Shaping a nanobody against acetyl-CoA carboxylase from Pediococcus argentinicus

This site mixes exposed aromatic rings with acidic and basic side chains, so a binder must cover greasy surface without stranding a charge. The target is acetyl-CoA carboxylase from Pediococcus argentinicus, possibly a single domain of it, and the binder is a nanobody. Every structure and binding effect described here is computed, not measured.

Target sequence: MNDDISIIWGRVEQLFKHKYQTMYWIEVYNDRFDDTYNFFFYAKEKFGRQRSIPLHTVKDYHLEHLEGIIDELKKRTQLTIKFGGFDKLYWPKSQKLIQRKASEVE

Starting nanobody: DVQLQASGGGSVQAGGSLRLSCVASQNVLSNFPGGWYRQVPGSQRERVALIAFDDTEYAGSVEGRFTISRDNAKNSIYLQMNNLKPEDSAVYYCRAVTFKEYWGQGTQVTVSS

Folding the sequences together gives this model.
Amino acid sequence: MNDDISIIWGRVEQLFKHKYQTMYWIEVYNDRFDDTYNFFFYAKEKFGRQRSIPLHTVKDYHLEHLEGIIDELKKRTQLTIKFGGFDKLYWPKSQKLIQRKASEVE
Amino acid sequence: DVQLQASGGGSVQAGGSLRLSCVASQNVLSNFPGGWYRQVPGSQRERVALIAFDDTEYAGSVEGRFTISRDNAKNSIYLQMNNLKPEDSAVYYCRAVTFKEYWGQGTQVTVSS
């Protein structure tokens, strides 16, 4: 089993409470200093402060592995996933440029 | 603005111990990825110890001698350094990683034979 996705999704499920007037999203940070991918959960209430909550640090520093995690996350959630520190990098399987973007809300 | 304040460095003879502290001005060290790094002049900073949640990892050269820990209530991380060697002499920096990175100003550790 891929322990990374299980940990990430399990913590997202615990944190995502569908509160009124609250935006939620996930950020993935490419830590080129530690050779890790860091996942964070964000919640922003309309008239409140933004909260950042760590989800998991992926130590398997291969972009193909990360792409697999992202693909699995997108099957399980509609939350926006934003990427930081991936400038000029491409996903190995899809060959698409990795850019900071909002996921579509359905 | 977030500031990390590193302290606890000093001079010690080989075989001795020191305890480094890093205190954050905001809550950026509670379960967030962070750690300790060291640098000698003319070299790149090297990883010494990492912490995220309760998961820790050490450079091979310090494993068994150094211990990283965290006190979420004090917004702090620590590095306990035992059985110090002259090659451990360096400026030690703490780091916190959120949606961006933060660095402490460094604290000097000098180990004499």

Numbering runs sequentially along each chain rather than following an antibody scheme, and all edits are in the binder. At the start, binder Tyr37, Arg95 and Trp103 gather around target Phe33, while CDR1 and CDR2 rest mainly on the target's strands. Each mutant is built from and compared with the current lead, initially this starting design.

The first mutant, p.Phe53Ala in CDR2, is expected to hurt. The phenylalanine lies against target Arg11, Pro54 and Leu55, and a methyl group probably cannot cover that patch. The mutant cannot be placed reliably on the target.

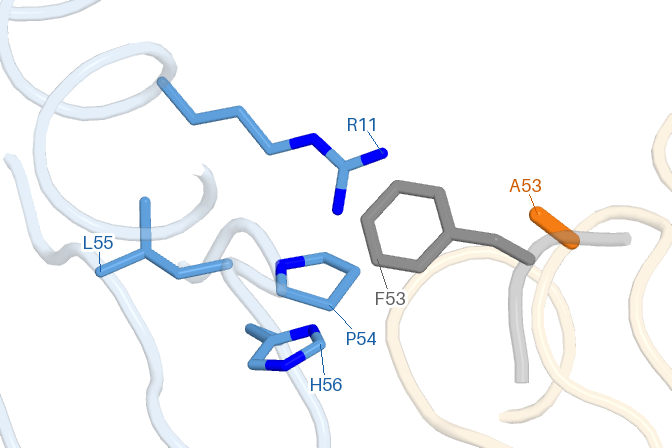
p.Phe53Ala overlaid on the earlier pose near target Arg11, Pro54 and Leu55, with the old side chain gray, the new one orange and target residues blue. The close-ups each come from a single predicted structure, whose polar contacts are dashed; the text goes by what most predictions agree on, which may be fewer bonds.

With p.Thr56Lys in CDR2 and p.Arg95His in CDR3, predicted affinity decreases sharply. Binder Thr56 only grazes target Lys59, but Arg95 forms salt bridges with target Asp31 and Asp34 and leans on Phe33. A shorter, mostly neutral histidine would struggle to replace it, though either edit could explain why no dependable pose emerges.

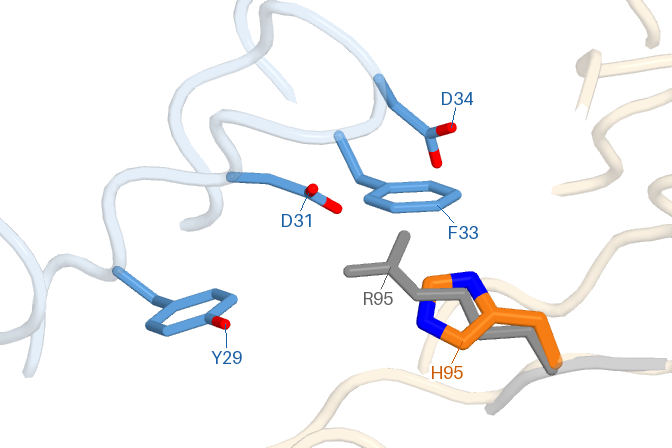
p.Arg95His overlaid on the earlier pose beside target Asp31, Phe33 and Asp34.

Pairing p.Phe32Trp in CDR1 with p.Phe99Val in CDR3 is expected to reduce affinity. The tryptophan keeps the contacts with target Phe40, Ser52 and Pro54. The valine meets target Glu27, where phenylalanine brushed Glu27, Tyr29 and Tyr42. These modest differences leave the loss unexplained.

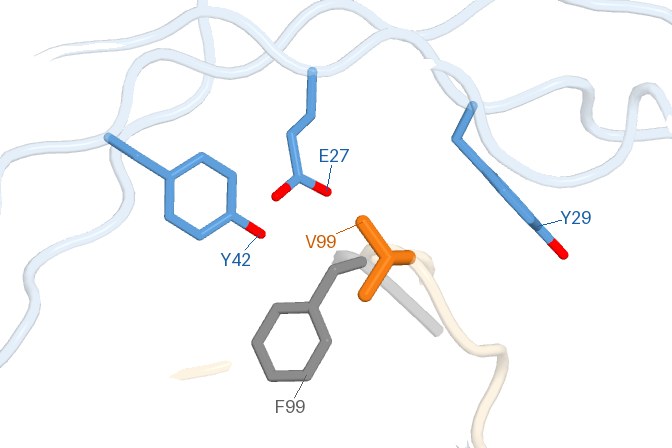
p.Phe99Val near target Glu27, Tyr29 and Tyr42.

For p.Pro33Lys in CDR1 with p.Phe99Leu, predicted affinity increases. Proline rested on target Asn38 and Phe40, whereas lysine forms a salt bridge with Asp34 and a hydrogen bond to Asn38. The leucine sits against target Glu27. The pose also shifts: binder Phe32 loses its packing, Asn31 makes a backbone hydrogen bond to target Ser52, and binder Ala52 reaches target Pro54. The new charge pair is a plausible cause, although it is not isolated. Both edits enter the current lead.

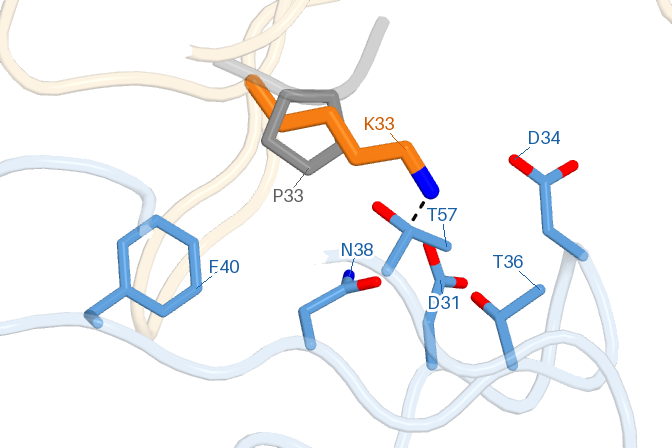
p.Pro33Lys among target Asp31, Asp34 and Asn38.

Adding p.Ala52Tyr in CDR2 and p.Leu99Arg is expected to help. The tyrosine extends alanine's contact with target Pro54 along Leu55, His56 and Thr57. The arginine turns a nonpolar contact with target Glu27 into a salt bridge, hydrogen bonds to Tyr29 and the Val105 backbone, and lies against Tyr42. Either gain could matter, and both edits are carried forward.

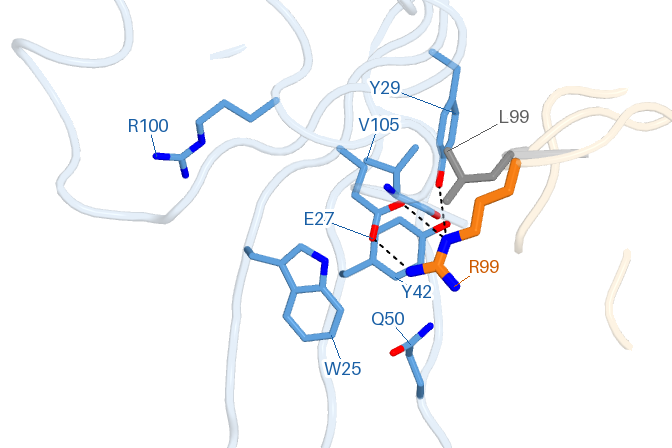
p.Leu99Arg beside target Glu27, Tyr29, Tyr42 and Val105.

The single edit p.Val97Ala in CDR3 is predicted to be very harmful. Both side chains only skim target Asp31, Asn38 and Phe40. Elsewhere, binder Asn31 lets go of target Ser52, binder Lys33 loses its hydrogen bond to target Asn38, and binder Phe32 resumes its original packing. Valine may therefore help hold CDR1 in position.

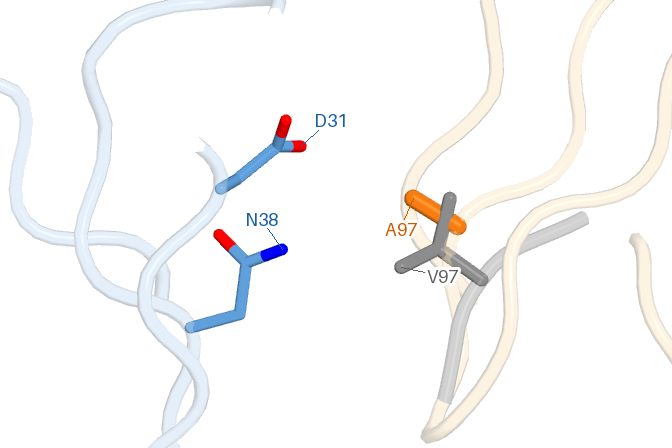
p.Val97Ala near target Asp31 and Asn38.

Predicted affinity is lower with p.Phe53Arg and p.Asp55Trp, both in CDR2. In the current lead, binder Phe53 nestles against target Arg11, Leu15 and Ile53, and binder Asp55 pairs with that Arg11. The new arginine makes only glancing contacts, and tryptophan replaces the salt bridge with packing. Both changes plausibly cost something.

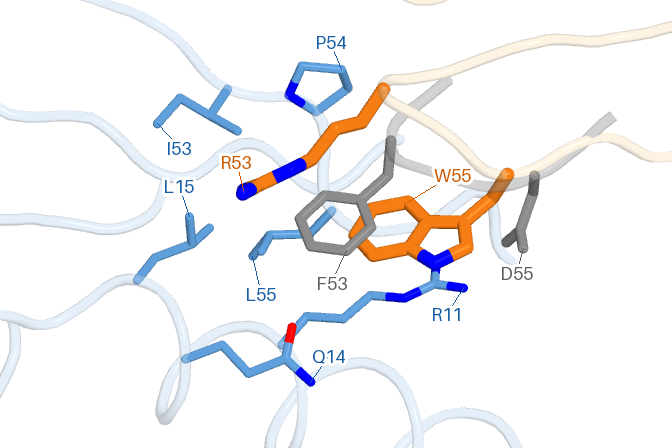
p.Phe53Arg and p.Asp55Trp near target Arg11, Leu15 and Ile53.

On its own, p.Tyr52Arg is expected to reduce affinity greatly. Of the tyrosine's contacts from target Pro54 to Thr57, arginine keeps only Thr57, and it brings a positive charge close to target Lys59. The CDR1 hydrogen bonds to target Ser52 and Asn38 also disappear. Lost coverage and repulsion probably both contribute.

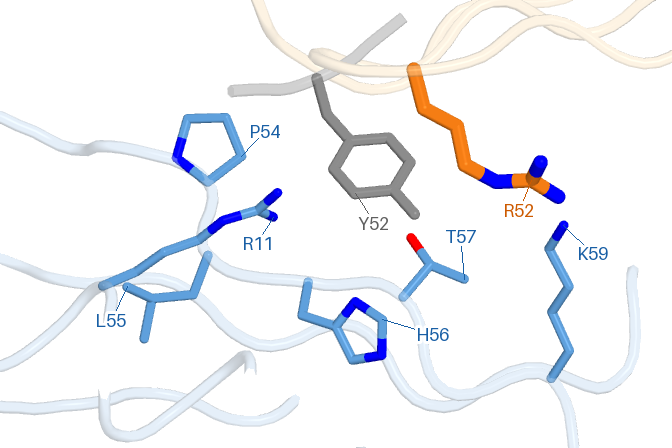
p.Tyr52Arg beside target Pro54 through Thr57 and Lys59.

Combining p.Ser30Asn in CDR1 with p.Glu57Tyr in CDR2 is predicted to be harmful. Binder position 30 stays at the fringe, near target Pro54. Glutamate formed a salt bridge with target Lys59, while tyrosine finds no stable partner. That loss is a likely cause, though the same CDR1 hydrogen bonds break here too.

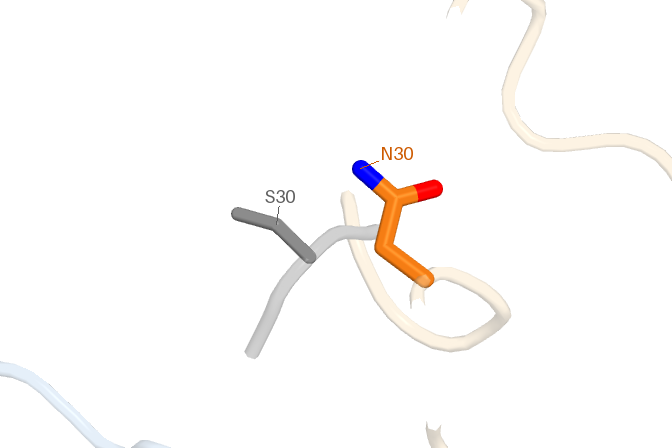
p.Ser30Asn, with no target residue close enough to be drawn.

With the reversion p.Lys33Pro and p.Val97Ile, predicted affinity is much lower. The lysine, by now paired with target Asp31 and Asp34 and hydrogen bonded to Asn38, gives way to a proline that hardly reaches the surface. Isoleucine gains packing on target Tyr29. The result fits a need for positive charge at binder position 33, but the isoleucine may share the blame.

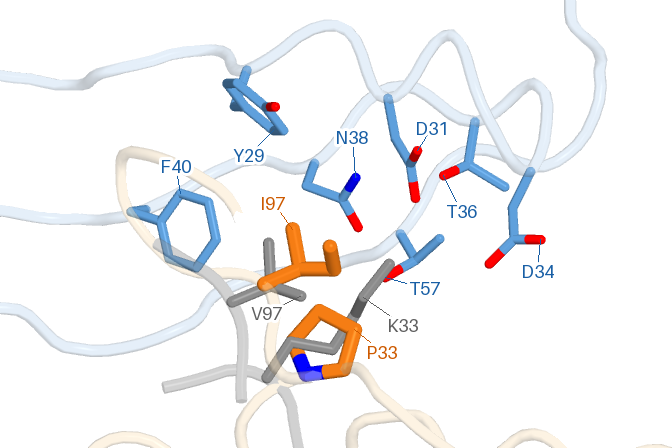
p.Lys33Pro and p.Val97Ile near target Tyr29, Asp31, Asp34 and Asn38.

Together, p.Lys33Glu and p.Arg99Trp are expected to hurt badly, and the model finds no trustworthy pose. Glutamate would face target Asp31 and Asp34 with like charge, and tryptophan cannot form arginine's salt bridge to target Glu27. Their separate costs are unknown.

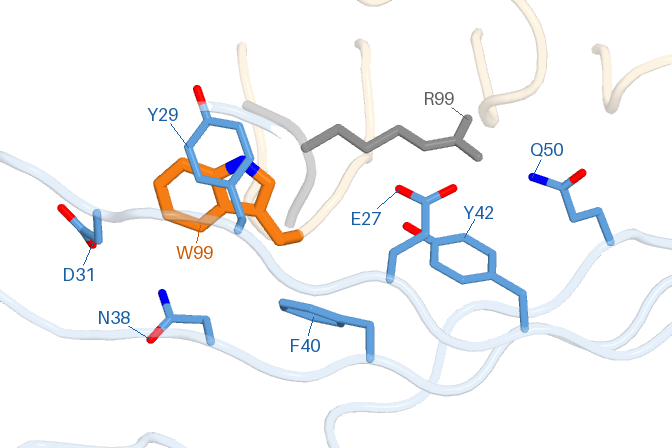
p.Arg99Trp near target Glu27, Tyr29 and Tyr42.

Predicted affinity decreases steeply with p.Val97His. Unlike valine, histidine hydrogen bonds to target Asp31 and Asn38, but binder Lys33 loses its hold on Asn38 and binder Asn31 loses its bond to target Ser52. As with alanine, the cost seems to lie in disturbing CDR1, so a new hydrogen bond need not be a net gain.

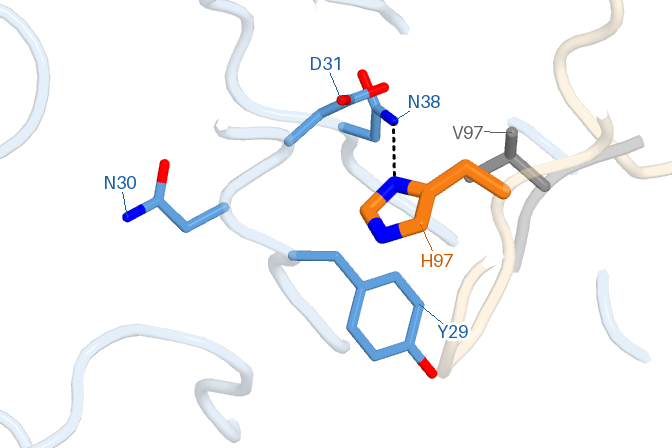
p.Val97His beside target Asp31 and Asn38.

The edit p.Phe53Met is expected to reduce affinity substantially. Methionine touches target Arg11 and Pro54 but gives up Leu15 and Ile53, while binder Tyr52 slips off target Pro54 and binder Lys33 switches from target Asn38 to Thr36. Since the alanine and arginine mutants also fare worse, this position appears to need a ring rather than greasiness alone.

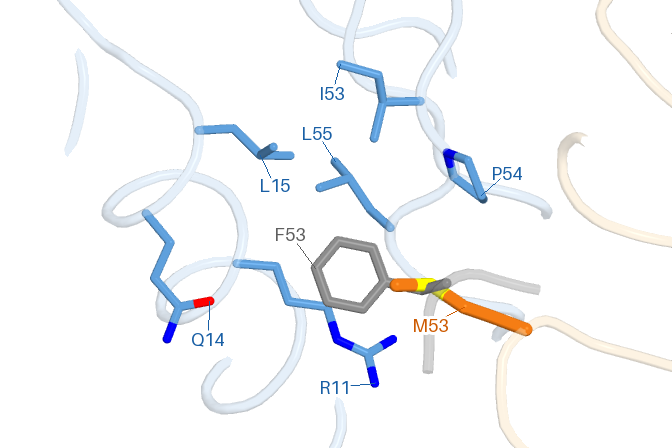
p.Phe53Met among target Arg11, Leu15, Ile53 and Pro54.

The pair p.Phe32Leu and p.Tyr52Trp is predicted to be harmless, with no clear gain. Leucine, like phenylalanine, only brushes target Phe40 and Pro54. Tryptophan still covers target Pro54, His56 and Thr57, suggesting that another large aromatic can serve here. The current lead stays as it is.

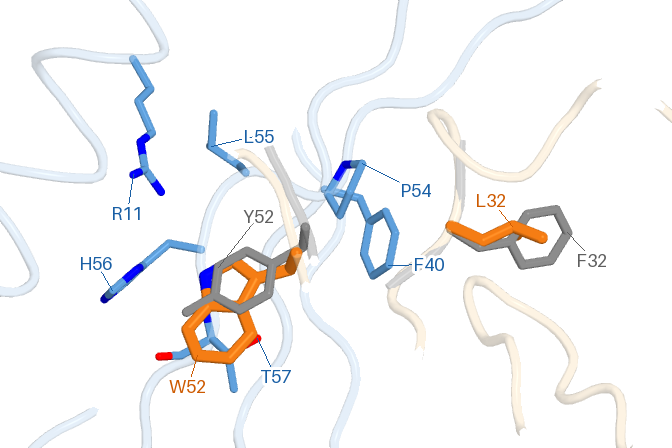
p.Tyr52Trp and p.Phe32Leu near target Phe40, Pro54, His56 and Thr57.

For p.Ser30Tyr with p.Asp55Trp, predicted affinity is far lower. The tyrosine makes no lasting contact, and tryptophan rests on target Lys59 in place of aspartate's salt bridge to Arg11. Binder Asn31 also leaves target Ser52. Both mutants lacking Asp55 lose ground, though neither isolates its effect.

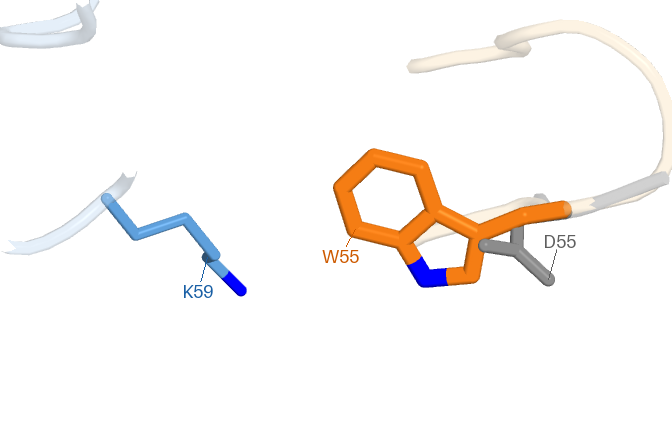
p.Asp55Trp near target Lys59, with the old binder overlaid on the new pose.

Making p.Ser30Ala and p.Glu57Gln is expected to hurt considerably. Alanine loses serine's faint contact, and glutamine, similar in shape to glutamate but uncharged, merely grazes target Lys59. The CDR1 hydrogen bonds are lost again. Charge at binder position 57 may matter, but both of its replacements come with an edit to binder Ser30.

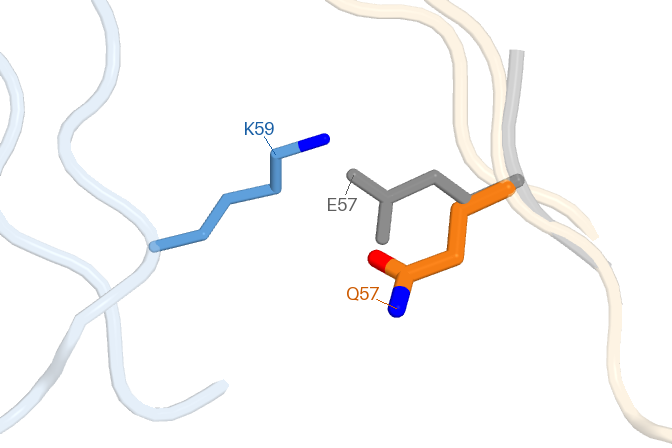
p.Glu57Gln near target Lys59, with the old binder overlaid on the new pose.

Joining p.Leu50Phe in CDR2 to p.Tyr52Arg is predicted to be strongly harmful. Phenylalanine loses leucine's light touch on target Asp34, and arginine again keeps only target Thr57 while approaching Lys59. The arginine alone is already costly, so little can be inferred about the phenylalanine.

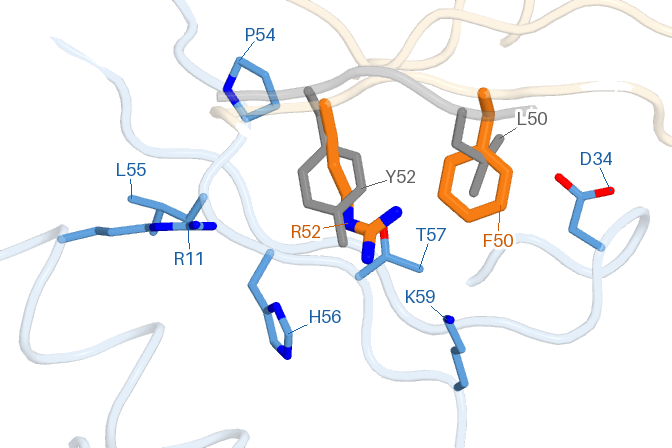
p.Tyr52Arg and p.Leu50Phe near target Asp34, Thr57 and Lys59.

The edit p.Asn27Trp in CDR1 is expected to enhance affinity. Neither side chain makes a steady contact with the target, so the contacts do not explain the gain. The edit joins the current lead.

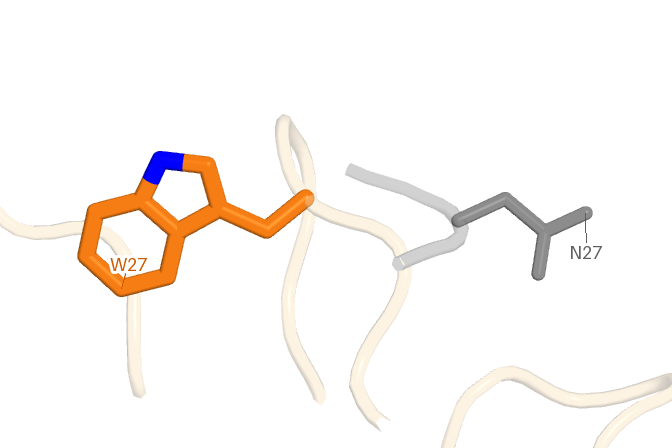
p.Asn27Trp with the old binder overlaid on the new pose and no target residue close enough to be drawn.

This mutant is the best design overall, carrying p.Asn27Trp, p.Pro33Lys, p.Ala52Tyr and p.Phe99Arg relative to the start. Its predicted affinity is far higher than the starting design's, and its interface is modelled with confidence.

Final nanobody: DVQLQASGGGSVQAGGSLRLSCVASQWVLSNFKGGWYRQVPGSQRERVALIYFDDTEYAGSVEGRFTISRDNAKNSIYLQMNNLKPEDSAVYYCRAVTRKEYWGQGTQVTVSS

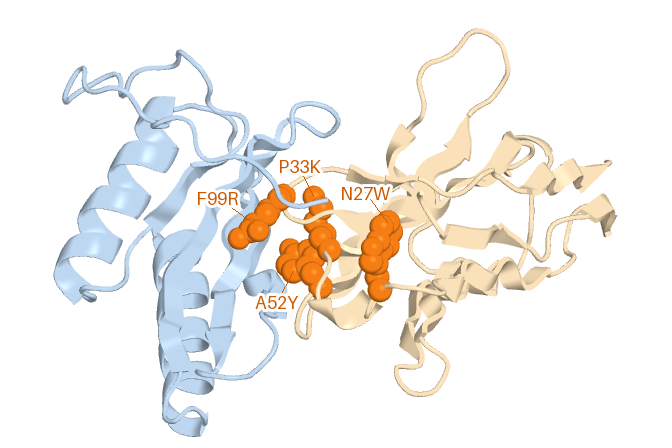
The final complex, with the target pale blue, the binder pale orange and side chains that differ from the start as orange spheres.

The predictions favor a binder that answers each charged patch with its opposite. Binder Lys33 and Arg95 meet target Asp31 and Asp34, and binder Arg99 meets target Glu27. Binder Asp55 and Glu57 pair with target Arg11 and Lys59, respectively. Support for these individual charges comes from contacts and paired edits.

The predictions also favor rings on the less polar surfaces: tyrosine or tryptophan at binder position 52 over target Pro54, His56 and Thr57, phenylalanine at binder position 53 against target Arg11, Leu15 and Ile53, and framework Tyr37 and Trp103 around target Phe33. Valine is preferred at binder position 97, and tryptophan at 27 for reasons that remain unclear. They disfavor arginine at binder position 52, losing the ring at 53, removing the paired charges, and edits that break the CDR1 hydrogen bonds to target Ser52 and Asn38.